# Editing a nanobody against a Larsenimonas DUF190 domain-containing protein

Target sequence: MNGFEVLFMAPEGRRHQGEQVLEKVISLASELGINSYTRRLDTEAQGQNGRTHSAHFFELADRPEEVMFVLDDHHCNELIKVVTAAELPLFCLKRPIEYWQLGATT

Starting nanobody: QVQLQESGGGTVQPGGSLKLSCSAAPETFSSFSAVGWFRQAPGQEREFVAGINLSRGTTYYADSVKGRFTISRDNAMNAVYLQMNSVKAEDTAVYYCAAMRIEISGGRVVNIIYWGQGTQVTVSS

Modelled complex:
């Protein structure tokens, strides 16, 4: 199948107007009938000039968090449209992909 | 331009208490991921003392201050505090507030640290 990998990124726990940004993305996707996603939390991040600062201070900071979708053209366009309209402070990328299910007999 | 301002420094006797305050302007602390207190004695490198994650409320304390210092935040006052109890001579230093902002720019994580000017704490008999 042809479609898109769509990735939304924000620091963990980032809020916009009282709502967690990535939770809002998941909620908006659910309203479009998109219920499948992958959520990842980075286990390590290094900031600028990390050698001059305590590693414990950097460990206190929010880690980058990602929510990823594999979507056809229609769902990809609709999801980006509604997330854009919500004006959420996050980073988005999309990649054209081919995808299929292996090992299935349905 | 974000500016951090420390206050509450001064002279305190050994075993005494002192409360440091950090404020941010023109932004509030709600735009930051974490706040930390650092200290630097003459001829020493800057040392991380205590910190708080502003989203989760998780705290960290250096072993040298654990059980004696408490970091807290007050959202209504837009301030972060360092309560210093049972102070020792080795606590004498300039104390700095630091605030960290996490940005994602061009798909990269960028940690931006803002520093205050410092406030002197002197523990003397």
């Amino acid at each position: 199948m042809n479609g898109f990998e769509v990735l939304f990124m924000a620091p963990e726990g980032r809020r916009h107007q009282g709502e967690q940004v990535l939770e809002k993305v998941i909620s908006l996707a659910s309203e479009l009938g998109i219920n499948s996603y992958t959520r990842r939390l980075d286990t390590e991040a290094q900031g600028q000039n990390g050698r001059t600062h305590s590693a414990h201070f950097f460990e206190l900071a929010d880690r980058p968090e990602e929510v990823m979708f594999v979507l056809d053209d229609h769902h990809c366009n609709e999801l980006i449209k509604v997330v854009t309209a919500a004006e959420l402070p996050l980073f988005c990328l999309k990649r054209p992909i081919e995808y299929w299910q292996l090992g299935a007999t349905t | 331009q974000v500016q951090l301002q420390e206050s509450g420094g001064g002279t305190v006797q050994p075993g005494g208490s002192l409360k440091l305050s950090c404020s941010a302007a023109p932004e509030t602390f709600s735009s930051f991921s974490a706040v930390g207190w650092f200290r630097q004695a003459p001829g020493q490198e800057r040392e991380f003392v205590a910190g708080i994650n502003l989203s989760r409320g998780t705290t960290y304390y250096a072993d040298s201050v654990k059980g004696r210092f408490t970091i807290s935040r007050d959202n209504a006052m837009n301030a972060v505090y360092l309560q210093m109890n049972s102070v020792k001579a080795e606590d004498t230093a300039v104390y700095y507030c630091a605030a960290m902002r996490i940005e994602i720019s061009g798909g990269r994580v960028v940690n931006i640290i803002y520093w205050g000017q410092g406030t002197q704490v002197t523990v003397s008999s």

The site centers on the target's helical stretch H56 to L60 and the following loop, A61 to R63, flanked by M9 to R14, A45 to S54, P64 and F91. At the start, the binder's framework and CDR3 cover target F57, CDR1 and CDR2 meet target L60 and D62, and CDR3 extends to target P11 and F91.

All structures and binding effects here come from computation, not experiment. Numbering runs sequentially along each chain, without an antibody scheme. Every edit is in the binder, and each mutant is compared with the template, the best design so far.

## S33->G and V109->P

How should this mutant rank against the starting template in binding the target?

Result: Above it, by prediction. In CDR1, G33 gives up serine's hydrogen bonds to target D62. In CDR3, P109 keeps valine's packing on target P64 and adds M9, while binder V110 gains target A45. Proline may stiffen the loop usefully, though neither edit is tested alone. Both enter the template.

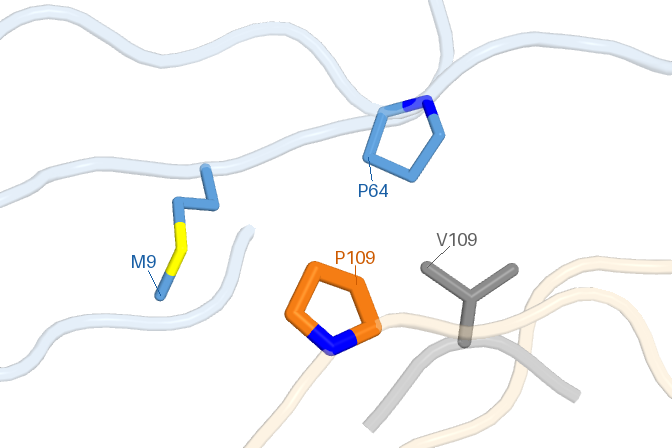
V109->P beside target M9 and P64, with the old side chain gray, the new one orange and target residues blue. Only one of the repeated predictions is pictured each time, with dashes for its possible hydrogen bonds; a bond that most other predictions lack is treated as absent in the text.

## I104->L and P109->W

Is this CDR3 mutant likely to gain or lose affinity?

Result: Likely neither; predicted affinity holds. L104 packs on target F91 as isoleucine does. W109 adds target A10 and P11 to proline's contacts, but binder R108 loses its salt bridge to target D42. Gains and losses may cancel, and the template stays.

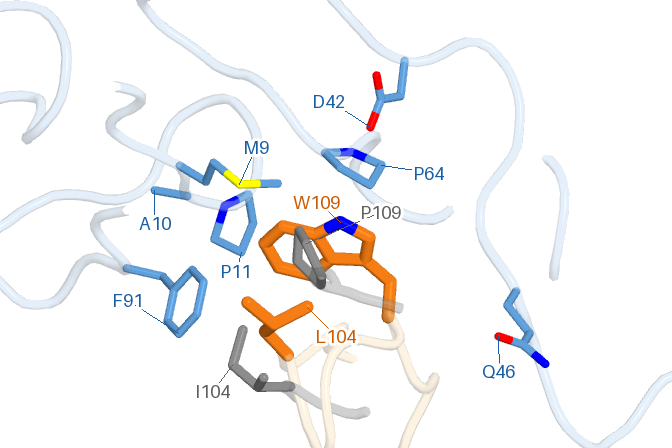
P109->W and I104->L near target M9, A10, P11, P64 and F91.

## I104->T and N111->R

Do these edits make the binder stickier to the target?

Result: No, it is predicted to be far less sticky. In the template, I104 packs on target F91, and N111 hydrogen-bonds with the backbone of target A45, G47 and D62. The mutant has no reliable pose. Threonine may be too polar for F91, or arginine awkward beside that backbone.

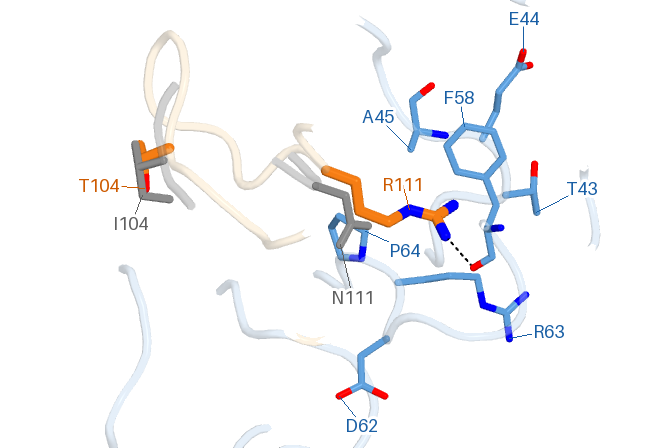
N111->R and I104->T with target A45, F58, D62 and P64.

## N53->Y, I104->V, V110->G and I112->F

Is this mutant a stronger binder?

Result: No, it is predicted to be much weaker. The template's N53, in CDR2, hydrogen-bonds to target L60 and D62, while I104 covers target F91, V110 lies along target A45 to G47, and I112 grazes G47. The mutant's placement is uncertain, but tyrosine could crowd CDR2, and valine and glycine offer less packing surface.

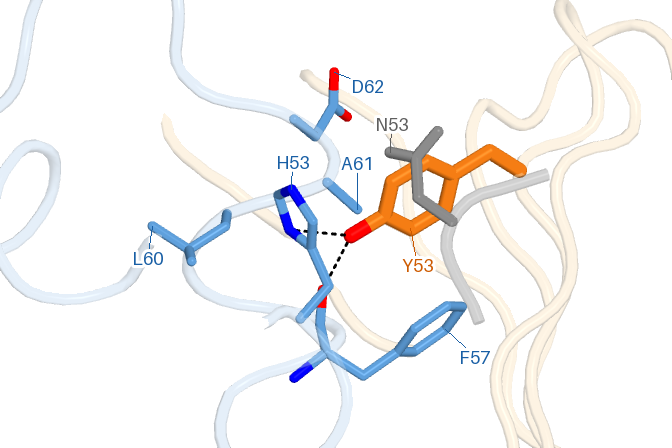
N53->Y near target F57, L60, A61 and D62.

## A34->W, Y60->V, I102->L and P109->I

Where should this mutant rank against the template?

Result: Far below it in predicted binding. The template's A34 and Y60 both pack on target L60, and its I102 and P109 both meet target P64. No dependable pose shows what replaces these contacts. Tryptophan may overfill alanine's space, and valine cannot make tyrosine's hydrogen bond to target E59.

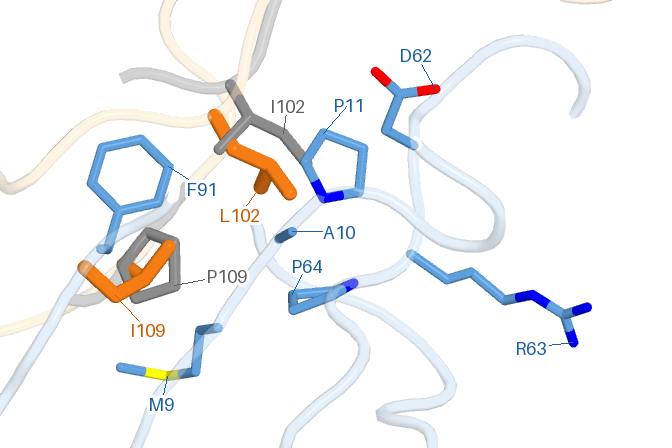
I102->L and P109->I near target M9, P11, D62 and P64.

## I52->M and I112->A

Should affinity rise or fall with these edits?

Result: It is predicted to fall. Binder I52 only brushes target L60, and binder I112 only brushes target G47. The mutant cannot be placed with confidence, and such slight contacts do not explain the loss.

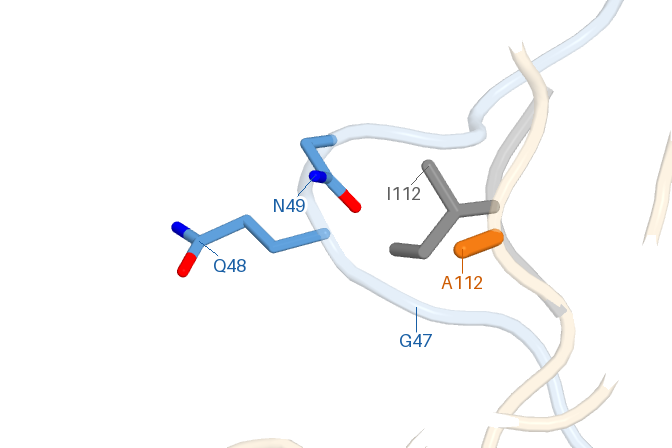
I112->A beside target G47, Q48 and N49.

## N53->S

Does this CDR2 edit make the binder stickier?

Result: Yes, stickier in the prediction. S53 trades asparagine's hydrogen bonds to target L60 and D62 for packing on L60. Its neighbors take up the polar work: binder S55 bonds to target D62, and binder R56 to the backbone of target E59 and L60. The smaller side chain may let the loop settle better. S53 joins the template.

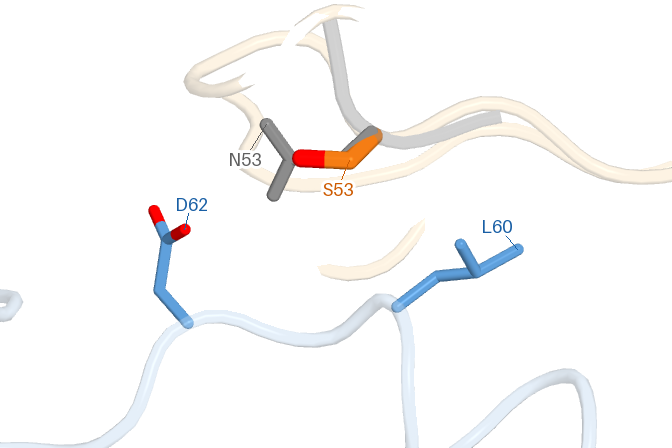
N53->S beside target L60 and D62.

## R56->F, P109->Y, V110->K and N111->H

Does this mutant bind more strongly?

Result: No, its computed binding is far weaker. Binder F56 rests on target E12 but lacks arginine's bonds to the target backbone. K110 loses valine's packing along target A45 to G47, and H111 packs on target A45 and F58 without asparagine's hydrogen bonds. Y109 gains a backbone bond to target E65 but loses F91. The new contacts apparently cannot repay the losses.

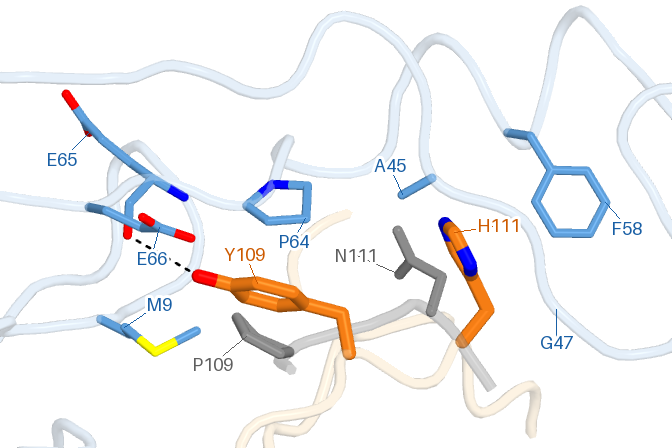
N111->H and P109->Y near target M9, A45, F58, P64 and E65.

## I102->L, N111->Y, I112->T and I113->L

How should this CDR3 mutant rank against the template?

Result: Above it in predicted binding. L102 keeps isoleucine's packing and adds a backbone hydrogen bond to target R14. Y111 loses the backbone pairing with target A45 and G47, but packs on A45, Q46, F58 and A61 while still bonding to D62. L113 shifts from target G50 and R51 to F57, and T112 makes no lasting contact. Better burial of the target's phenylalanines may help. All four edits are carried forward.

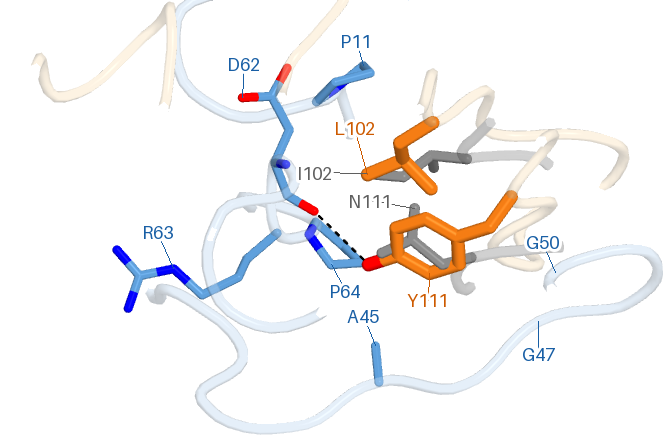
N111->Y and I102->L with target P11, A45, D62, R63 and P64.

## I52->R and R56->S

Is this CDR2 mutant likely to gain or lose affinity?

Result: A large loss is predicted. Binder R56 forms a salt bridge with target E12 and hydrogen-bonds to the backbone of target E59, L60 and A61. Serine, short and uncharged, keeps none of this. R52, like isoleucine, scarcely reaches target L60, so the relocated charge seems to be no substitute.

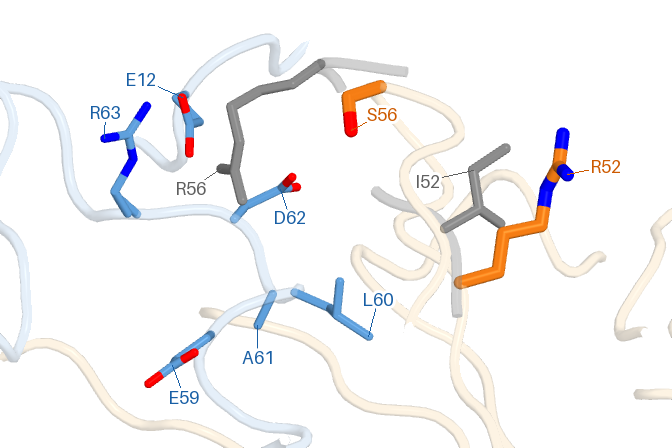
R56->S and I52->R near target E12, E59, L60 and A61.

## V35->T, G51->M, S53->E and S55->G

Do these edits make the binder stickier?

Result: No, far less sticky by prediction. The template's V35 and G51 graze target F57 and L60 respectively, while its S53 and S55 hydrogen-bond to target L60, E12 and D62. No trustworthy pose emerges. Glutamate could be repelled by the acidic target residues nearby, and glycine removes serine's hydroxyl.

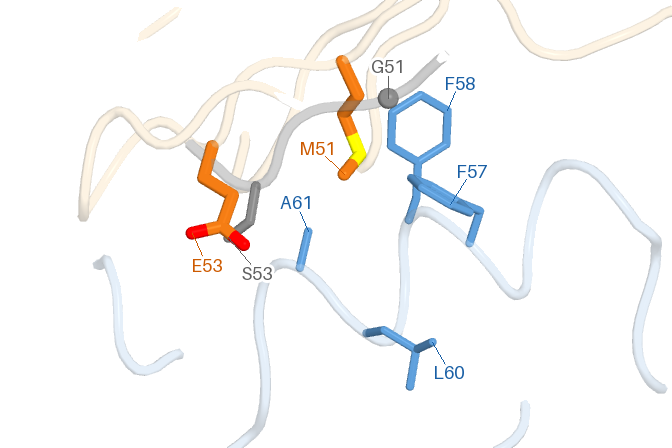
G51->M and S53->E near target F57, F58, L60 and A61.

## G33->A, V35->L, G51->Y and L113->E

Is this mutant a stronger binder?

Result: No, it is expected to be much weaker. Binder G33, V35 and G51 lie at the edge of contact, whereas L113 packs on target F57. The mutant's pose is unresolved. A charge against that aromatic ring could be costly, as could the added bulk elsewhere.

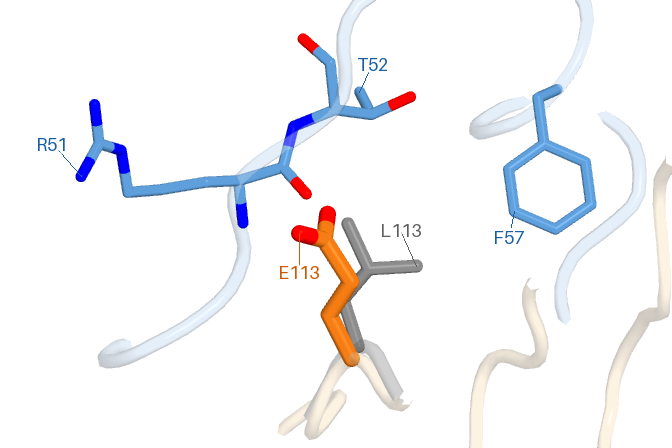
L113->E, overlaid on the template's pose, with target R51, T52 and F57.

## G33->I, V35->Y, E103->S and L113->I

Where should this mutant stand relative to the template?

Result: Far below it in computed binding. I33 packs on target P11, A61 and D62, I113 adds target F58, and Y35 still just grazes target F57. However, S103 loses glutamate's salt bridge to target R14, and binder A34 loses target L60 and A61. The missing charge pair or a displaced CDR1 may outweigh the new packing.

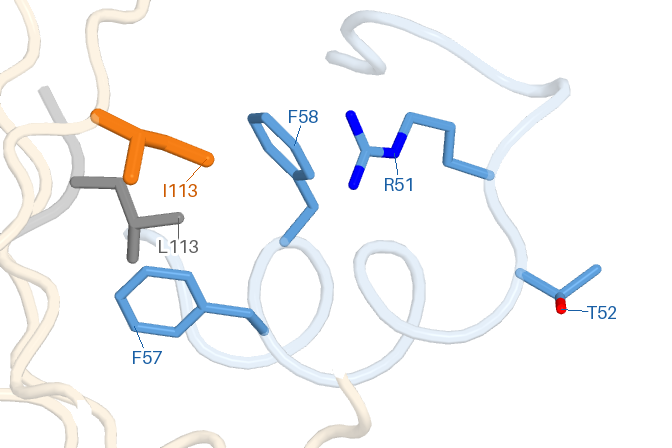
L113->I near target R51, T52, F57 and F58.

## G106->W and V110->L

Should this CDR3 mutant gain or lose affinity?

Result: It is predicted to gain. L110 packs on target Q48, where the template's valine has no stable contact. Binder Y111 now pairs backbone to backbone with target G47 and N49, and binder L113 with N49, suggesting a better fit along this loop. W106, like glycine, hardly touches target F91, so its role is unclear. Both edits enter the template.

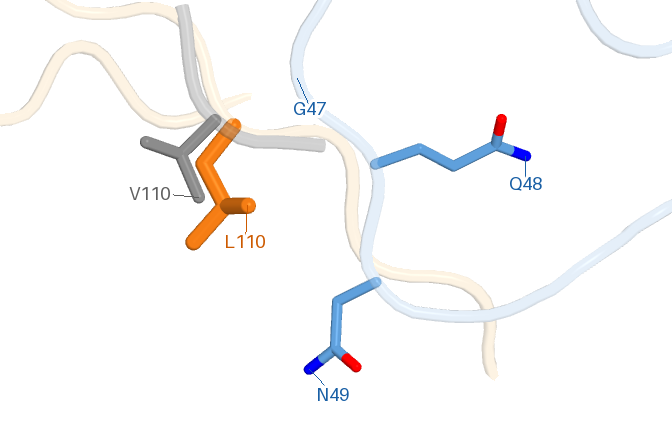
V110->L beside target G47, Q48 and N49.

## L102->W and G107->S

Does this pair make the binder stickier?

Result: No, it is modelled as far less sticky. W102 keeps target P11 and P64 and reaches A10, but loses D62, R63 and the backbone bond to R14. S107 remains peripheral, near target F91. Binder S55 and R56 also lose their bonds to target E12, so the large ring may disturb the neighboring loop.

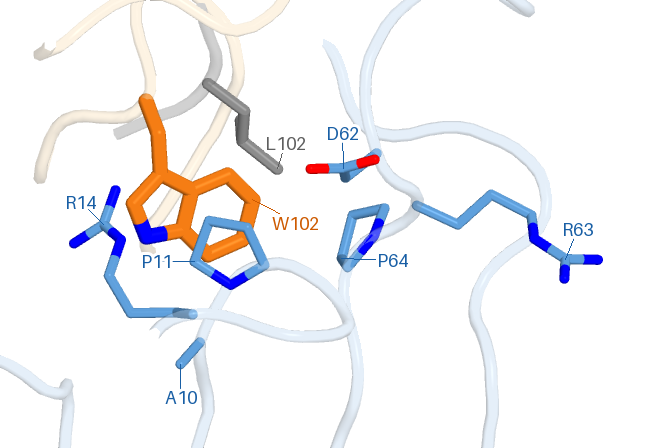
L102->W among target A10, P11, R14, D62, R63 and P64.

## S31->Q, G33->K, A99->M and L113->Q

Does this mutant bind more strongly?

Result: No, predicted binding is far weaker. Q113 hydrogen-bonds to the backbone of target R51 and T52, but loses leucine's packing on F57 and its pairing with N49. K33 packs on target A61, while Q31 and M99 contribute little contact. Lost nonpolar cover may matter, as may CDR2 losing its bonds to target E12.

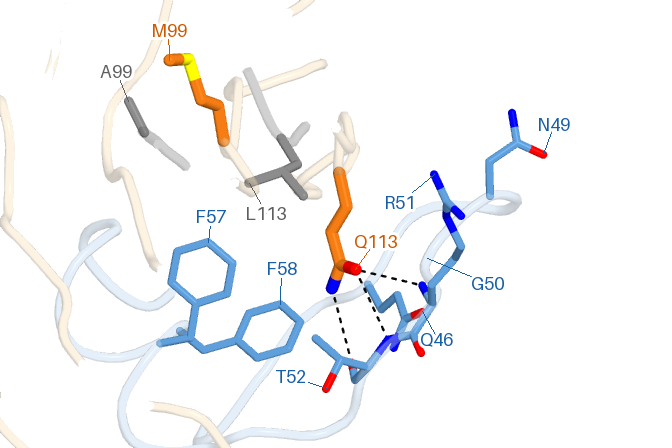
L113->Q and A99->M near target N49, R51, T52 and F57.

## L102->I

How should this CDR3 mutant rank against the template?

Result: Below it, by prediction. I102 retains most of leucine's contacts but loses target R63, and binder Y111 loses its packing on target A45 and its pairing with G47 and N49. Branching nearer the backbone may shift the loop. This lone reversal suggests that leucine contributed to the earlier gain.

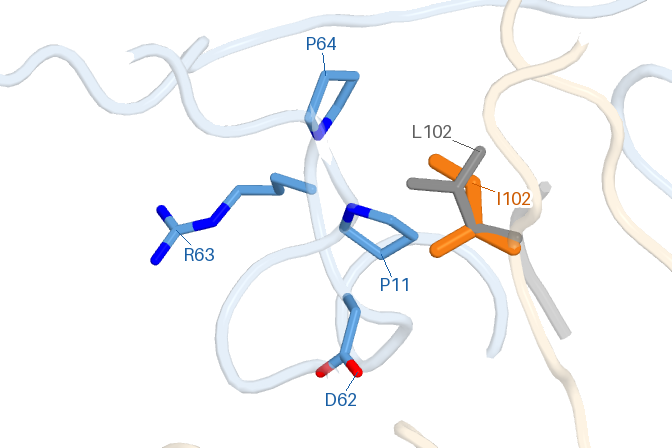
L102->I beside target P11, D62, R63 and P64.

## R56->L and L102->Y

Is this mutant likely to gain or lose affinity?

Result: It is predicted to lose a great deal. Leucine cannot reproduce binder R56's bonds to target E12 and the nearby backbone, and tyrosine may be too large for L102's place between target P11 and P64. With no reliable pose, both explanations remain tentative.

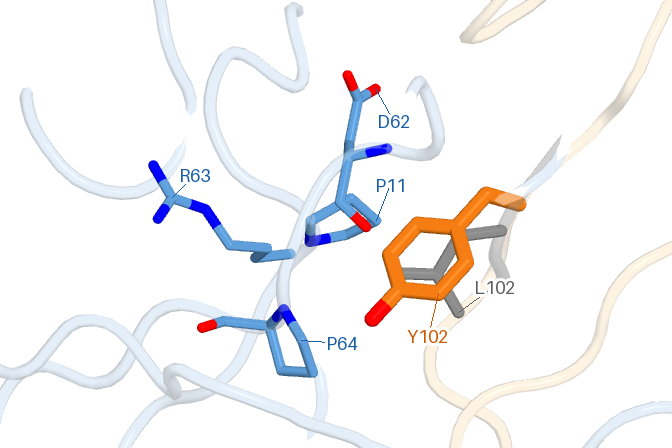
L102->Y beside target P11, D62, R63 and P64.

## The overall best design

The best design carries S33->G, N53->S, I102->L, G106->W, V109->P, V110->L, N111->Y, I112->T and I113->L. Its predicted binding is far better than the start's, with moderate confidence in the interface.

Final sequence: QVQLQESGGGTVQPGGSLKLSCSAAPETFSSFGAVGWFRQAPGQEREFVAGISLSRGTTYYADSVKGRFTISRDNAMNAVYLQMNSVKAEDTAVYYCAAMRLEISWGRPLYTLYWGQGTQVTVSS

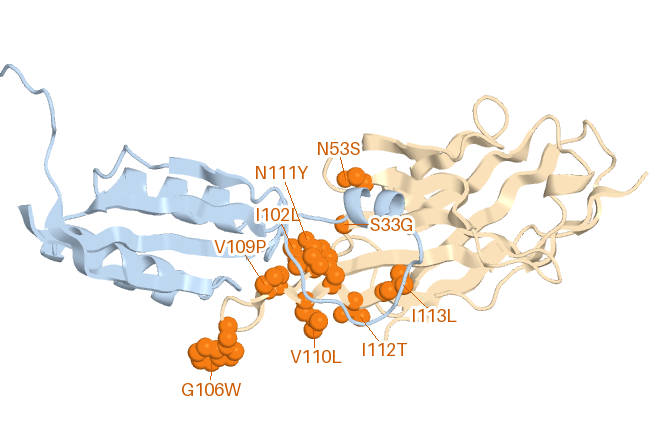
The whole final complex, with the target pale blue, the binder pale orange and side chains that differ from the start as orange spheres.

## What does this target want from a binder?

The predictions favor nonpolar cover over target F57, F58, L60 and A61, supplied by binder A34, F38, F48, A98, M100, Y111 and L113. In CDR3 they favor leucine at 102 between target P11 and P64, an aliphatic residue at 104 against target F91, and backbone pairing of 111 and 113 with target G47 and N49.

Around this core, they favor a small serine at binder 53, S55 and R56 bonding to target E12 and the E59 to D62 stretch, and binder E103 opposite target R14. The single edits at 53 and 102 give the clearest evidence.

Less certainly, because these edits come in groups, the predictions argue against replacing binder R56 or E103, placing aromatics at 102 or polar residues at 113, and enlarging G33, A34, V35 or G51. Added contacts alone are a poor guide, since an edit can gain its own while its neighbors lose theirs.